Interviewer: We start with a 66-residue minibinder against a MarR family transcriptional regulator.

The target: MKPLTESDRRFIERLGLQAQSEGFSRIAGQIWATLIVSDEPVSSSQLVDTLRVSKASVSTNTCFLERLGIVERRSIPGERQDFFAIRPHPYAALVEGQMKRLEARKEVIAEAKATITNEQTLAKLADLDQFYTLYYESSKDLLKQLRCQIRDHKT

The starting binder: SIFSSRKKRHKFVILALYLDIAERALAGANDEDDDDLTDDKRRAFRQMASNASSFALSELVKLLNS

Predicted complex (target, then binder):
Amino acid sequence: MKPLTESDRRFIERLGLQAQSEGFSRIAGQIWATLIVSDEPVSSSQLVDTLRVSKASVSTNTCFLERLGIVERRSIPGERQDFFAIRPHPYAALVEGQMKRLEARKEVIAEAKATITNEQTLAKLADLDQFYTLYYESSKDLLKQLRCQIRDHKT
Amino acid sequence: SIFSSRKKRHKFVILALYLDIAERALAGANDEDDDDLTDDKRRAFRQMASNASSFALSELVKLLNS
Repeated sequence: MKPLTESDRRFIERLGLQAQSEGFSRIAGQIWATLIVSDEPVSSSQLVDTLRVSKASVSTNTCFLERLGIVERRSIPGERQDFFAIRPHPYAALVEGQMKRLEARKEVIAEAKATITNEQTLAKLADLDQFYTLYYESSKDLLKQLRCQIRDHKT
Repeated sequence: SIFSSRKKRHKFVILALYLDIAERALAGANDEDDDDLTDDKRRAFRQMASNASSFALSELVKLLNS
């Protein structure tokens, strides 16, 4: 792991505080920032030493970030401990997953509209369906923007 | 309305993504078959899900009122 600059350390602290203000753990934000500024995967012990936190705290917070799909765990042959890196394009993947769940919700509404005859209920379902359509289209627009950045960044 | 501009639409989607993430973290914390999740990790995930949900809902209310 390369030496952290003063700017790197400031970013790690600031992202930790921002994550905490948004309901995540401060340590999760600090790990996330450390992986962003690192050029190579970072081991559990390097996170402990860099952030001066317990092994348990690293284990909990890396597990959390991995389950969110932001961070991936990597095994290096001959190495006993786990290494961590930011996944390729993790933010687009998060939005894609959200859109798939929205599609499933719209299918449930479509099934209900096919069998329900009560006019007031159908009006409420149409209103809900319109909300999910707007939500889906807004997510699609965001995903399009994220994918555009990926294409522009690709060599 | 929240859908009137691209900036508001993107903010709505991001906050709704926070709620989705919180729900999935809570579902993961309740997965009793996952050998990697200790009781301490499950408790931490539930706390983070609760805190992130509270934050996201508060911000969505502000956005809907803007």

How does it sit?

Designer: Its first helix lies against the target's Leu94 to Arg101 and Phe131 to Leu142. A loop passes the target's Arg67, and the second helix meets the target's Glu22 to Ser25 and Ser59 to Arg67. All structures and outcomes here are computed, not measured.

Interviewer: The first round is Y18A. The binder's Tyr18, in the first helix, hydrogen-bonds to the target's Glu22 and rests against it and Phe24. Is the variant stronger or weaker?

Designer: Weaker, by prediction. The model cannot place it reliably, so its contacts are unknown, but losing both ring and hydroxyl probably removes an anchor. The start remains the incumbent, our best design so far.

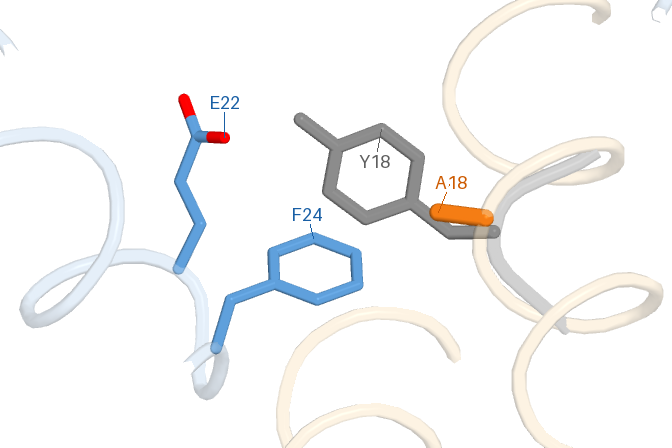
Y18A beside target Glu22 and Phe24, with the old side chain gray, the new one orange and target residues blue. Throughout, dashed lines are the polar contacts of just the one model drawn; the discussion ignores those that don't recur across predictions.

Interviewer: Ala16, in the same helix, touches the target's Tyr135. Does A16M hurt binding?

Designer: No, it is predicted to help greatly. Methionine touches the same tyrosine, and its long, flexible side chain probably fills space that a methyl leaves empty. This becomes the incumbent.

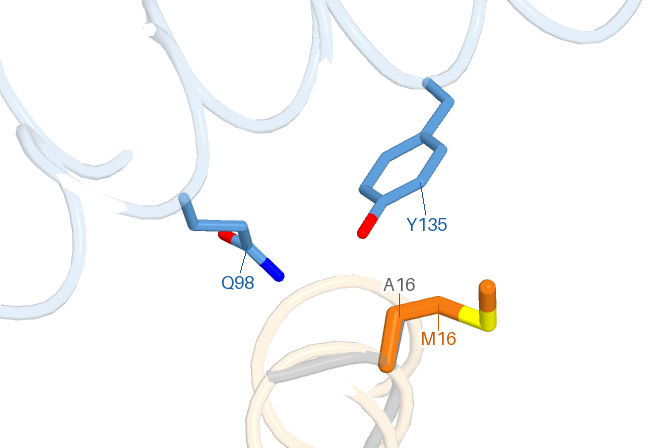
A16M with target Gln98 and Tyr135.

Interviewer: The first helix's His10 hydrogen-bonds to the target's Asp141 and touches Leu142. True or false: H10F binds less tightly than the incumbent.

Designer: False; predicted binding is roughly equal. Phenylalanine meets the target's Asp141, Leu142 and Gln145, while the binder's Arg9 gains a salt bridge to Asp141. These may offset the lost hydrogen bond. His10 stays.

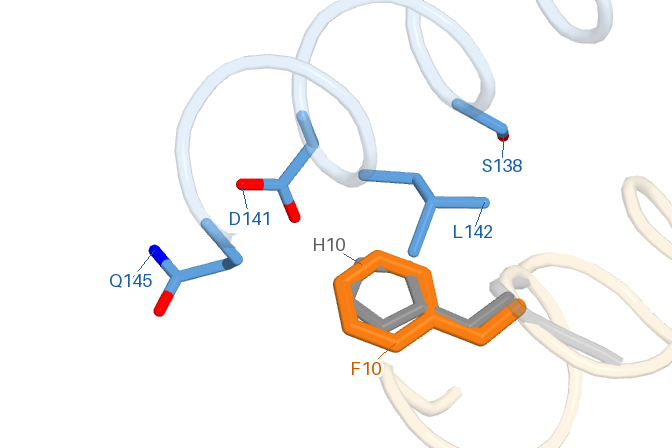
H10F with target Ser138, Asp141, Leu142 and Gln145.

Interviewer: In the second helix, Lys41 hydrogen-bonds to the target's Ser59 and lies against it and Thr60. Tell me whether K41E leaves binding better or worse.

Designer: Worse, as modelled. Glutamate keeps a hydrogen bond to Ser59 but packs only against Thr60. Lysine's longer reach or positive charge may suit this spot, and it stays.

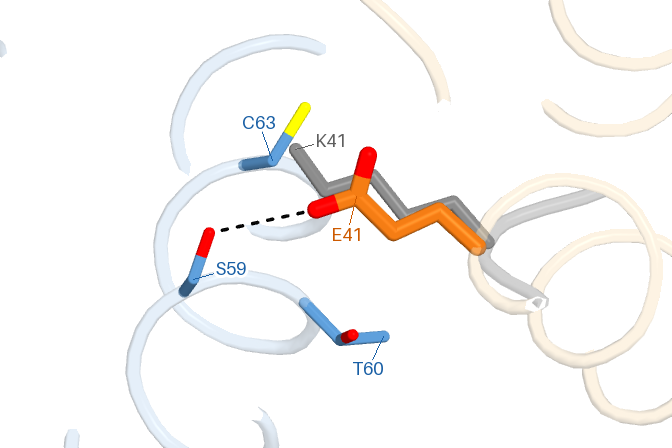
K41E near target Ser59, Thr60 and Cys63.

Interviewer: Leu37, in the binder's loop, leans on the target's Arg67. Does L37E compromise binding?

Designer: Yes, the predicted loss is large. Despite its opposite charge, glutamate finds no lasting contact with Arg67 or the rest of the target. Leucine probably covers the arginine's hydrocarbon stem, a job poorly suited to another carboxylate in an already acidic loop.

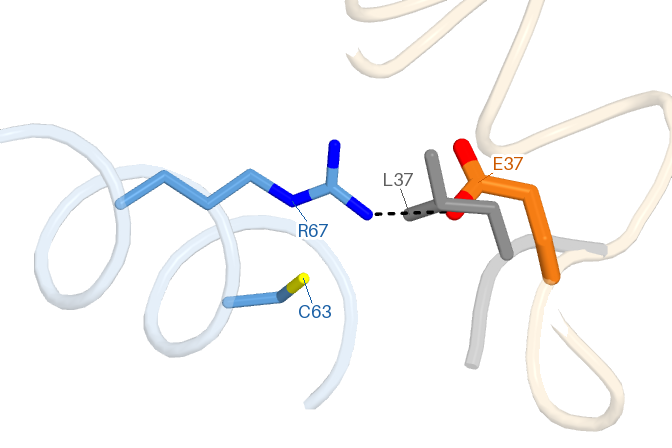
L37E beside target Cys63 and Arg67.

Interviewer: Asp20, in the first helix, forms a salt bridge with the target's Arg101. Is D20Y stronger or weaker than the incumbent?

Designer: Much weaker, in the model. Tyrosine touches the target's Gly97, Gln98 and Arg101 but cannot replace the charge, and the binder's Glu23 switches from the target's Arg105 to Arg101. The original charge pairing seems worth more than the added surface.

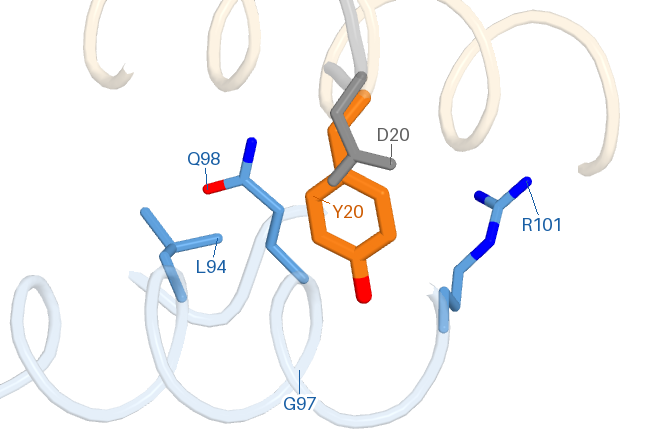
D20Y with target Leu94, Gly97, Gln98 and Arg101.

Interviewer: Back to the binder's Met16, against the target's Tyr135. Does M16V hurt?

Designer: Yes, predicted binding falls sharply. Valine still touches Tyr135, but the binder's Arg9 and Leu17 lose the target's Ser138 and Leu94, respectively. A short, branched side chain may seat the helix less snugly.

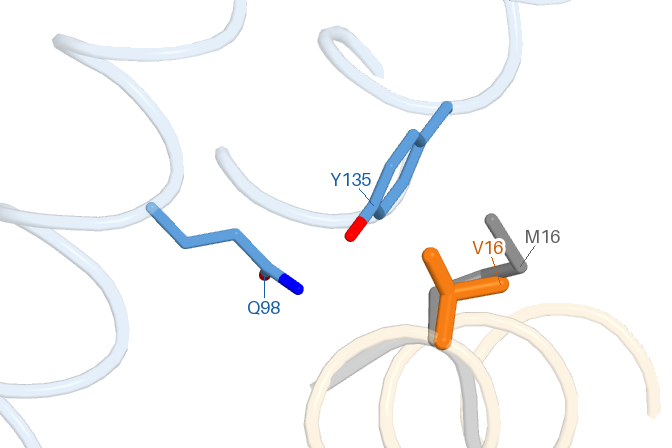
M16V with target Gln98 and Tyr135.

Interviewer: Ala52, in the second helix, touches the target's Phe24. True or false: A52H binds less tightly.

Designer: True, by a wide predicted margin. Histidine hydrogen-bonds to the backbone of the target's Gly23 and touches Gly23, Phe24 and Phe64, while the binder's Met48 loses the target's Phe24 and Ser25. The rigid, polar ring may crowd its neighbor or be costly to bury.

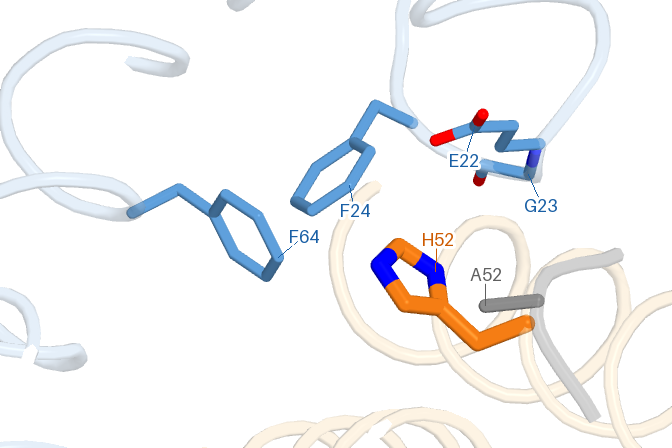
A52H among target Glu22, Gly23, Phe24 and Phe64.

Interviewer: The first helix's Val13 nestles against the target's Ser138, Ser139 and Leu142, and its backbone hydrogen-bonds to Gln98. Is binding better or worse with V13S?

Designer: Worse, by prediction. Serine only grazes Gln98 and Ser139, and the binder's Arg6 and Arg9 lose their contacts with the target's Asp141 and Ser138. Serine is probably too small to fill this space.

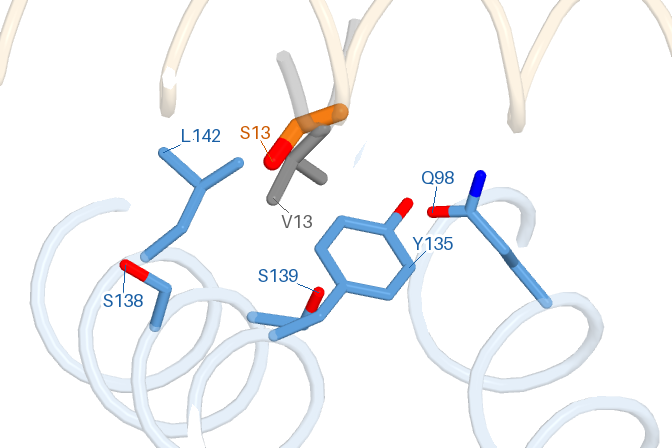
V13S with target Gln98, Tyr135, Ser138, Ser139 and Leu142.

Interviewer: The swap M16G also replaces the methionine lying on the target's Tyr135. Does it compromise binding?

Designer: Yes, severely in the model, which yields no trustworthy bound arrangement. Glycine offers no side chain for packing and tends to loosen helices; either could contribute. Met16 stays.

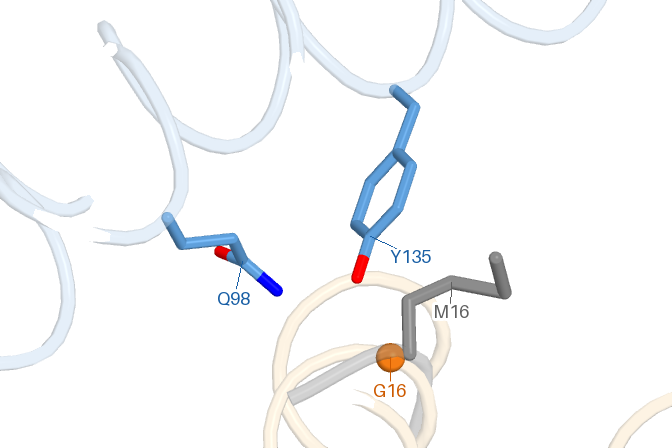
M16G with target Gln98 and Tyr135.

Interviewer: L37V changes the loop leucine resting on the target's Arg67. Stronger or weaker?

Designer: Weaker, as computed. Valine only brushes Arg67, suggesting that this position needs leucine's reach as well as its nonpolar character.

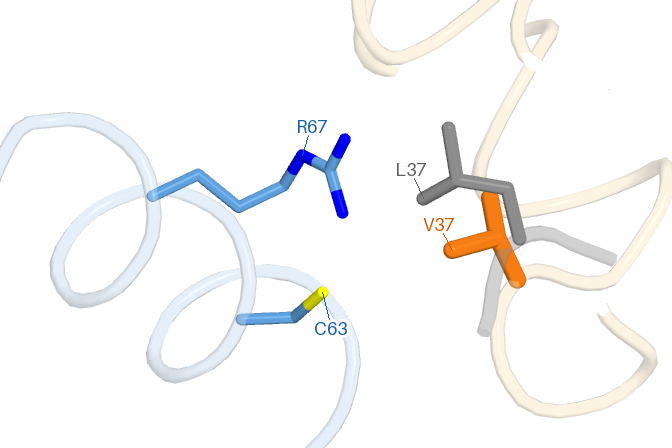
L37V beside target Cys63 and Arg67.

Interviewer: Ile14, in the first helix, makes only glancing contact with the target's Leu142. Does I14M hurt?

Designer: Yes, it is expected to weaken binding. Methionine's contact is just as faint, and the binder's distant Met48 loses the target's Phe24. The contacts offer no clear explanation.

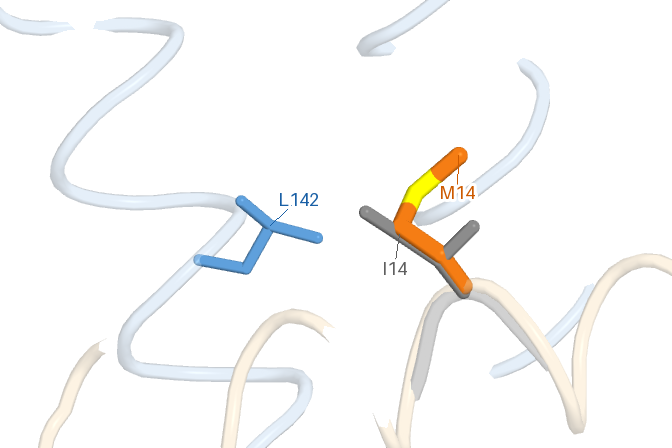
I14M near target Leu142.

Interviewer: A52I replaces the alanine against the target's Phe24. True or false: it binds less tightly than the incumbent.

Designer: False; it is predicted to bind more tightly. Isoleucine touches the target's Gly23 as well as Phe24, although the binder's Met48 loses Phe24. Given the histidine result, this patch seems to favor added bulk when it is aliphatic. The incumbent now carries A16M and A52I.

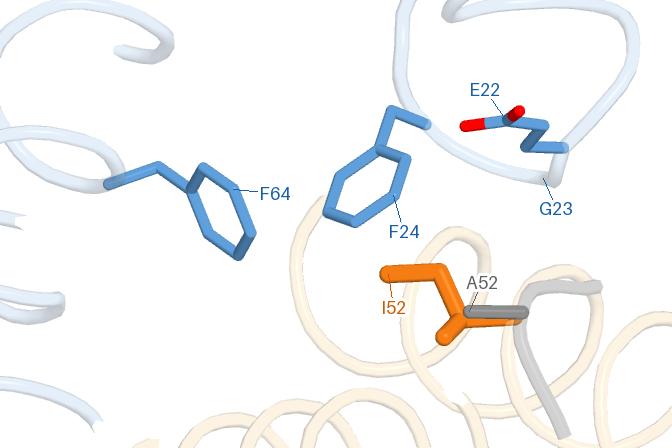
A52I among target Glu22, Gly23, Phe24 and Phe64.

Interviewer: Arg6, early in the first helix, forms a salt bridge with the target's Asp141. Tell me whether R6P is better or worse.

Designer: Neither; computed binding looks about equal. Proline makes no stable target contact, while the binder's Arg24 gains contact with the target's Arg101. This peripheral bridge may add little, and proline is often tolerated near a helix's beginning. Arg6 stays.

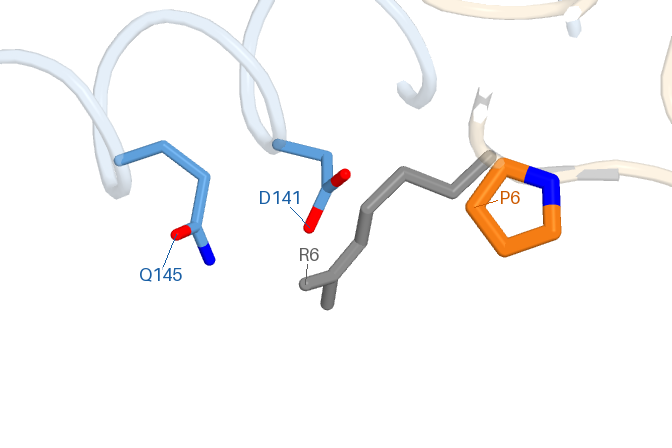
R6P near target Asp141 and Gln145.

Interviewer: Take the binder's Val13 again, against the target's Ser138, Ser139 and Leu142. Does V13T compromise binding?

Designer: No, it matches the incumbent in the model. Threonine keeps Ser139 and Leu142, though not Ser138 or the backbone bond to the target's Gln98. Unlike serine, it shares valine's branched shape, which seems to matter more than polarity. Val13 stays.

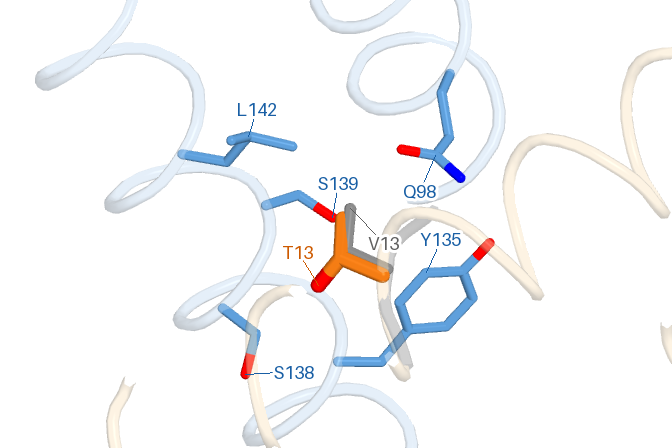
V13T with target Gln98, Tyr135, Ser138, Ser139 and Leu142.

Interviewer: The first helix's Leu17 sits against the target's Leu94 and Gln98. Is L17I stronger or weaker?

Designer: Neither, it is predicted to be about on par. Isoleucine touches the target's Val95 instead, and the binder's Glu23 loses its bridge to the target's Arg105. One nonpolar contact may substitute for another. Leu17 stays.

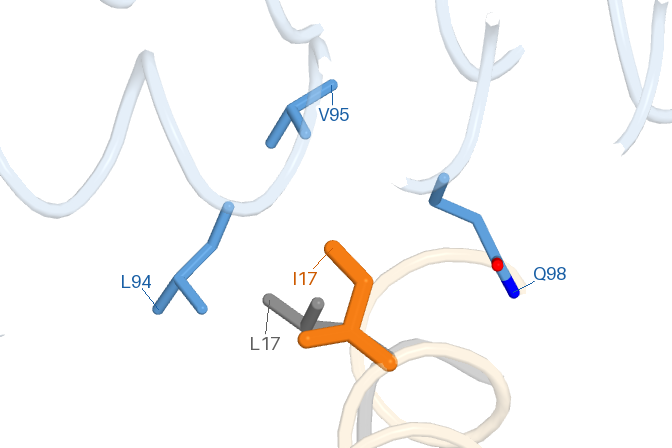
L17I with target Leu94, Val95 and Gln98.

Interviewer: Which design is best overall?

Designer: The one carrying A16M and A52I. It has a confidently modelled interface and is predicted to bind far better than the start.

Its sequence: SIFSSRKKRHKFVILMLYLDIAERALAGANDEDDDDLTDDKRRAFRQMASNISSFALSELVKLLNS

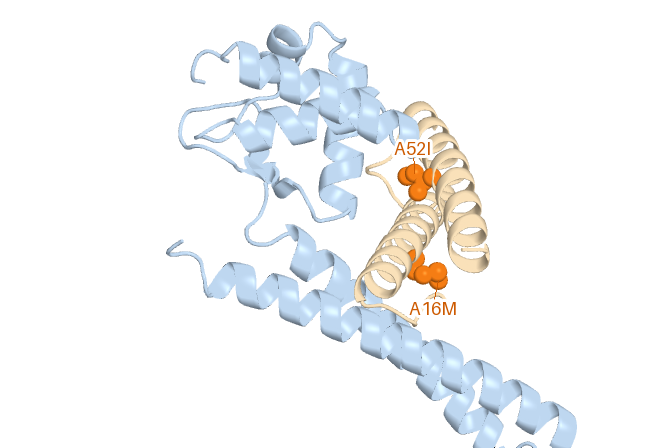
The whole final complex, with the target pale blue, the binder pale orange, and the A16M and A52I side chains as orange spheres.

Interviewer: What does this target want from a binder?

Designer: The predictions favor well-fitted nonpolar side chains: methionine at binder position 16 against the target's Tyr135, isoleucine at 52 against its Gly23 and Phe24, and leucine at 37 along its Arg67. Position 13 suits a small, branched residue, valine or threonine. They also favor keeping the binder's Tyr18, Asp20 and Lys41, facing the target's Glu22, Arg101 and Ser59, respectively, and, for unclear reasons, the binder's Ile14. Binder positions 6, 10 and 17 each tolerate the one swap tried.

They argue against shortening the binder's side chains at 13, 16, 18 or 37, putting glutamate at 37 or 41, or placing histidine at 52. Extra contact alone is no guide, and giving up the salt bridge at 20 for a bulky ring is predicted to cost dearly.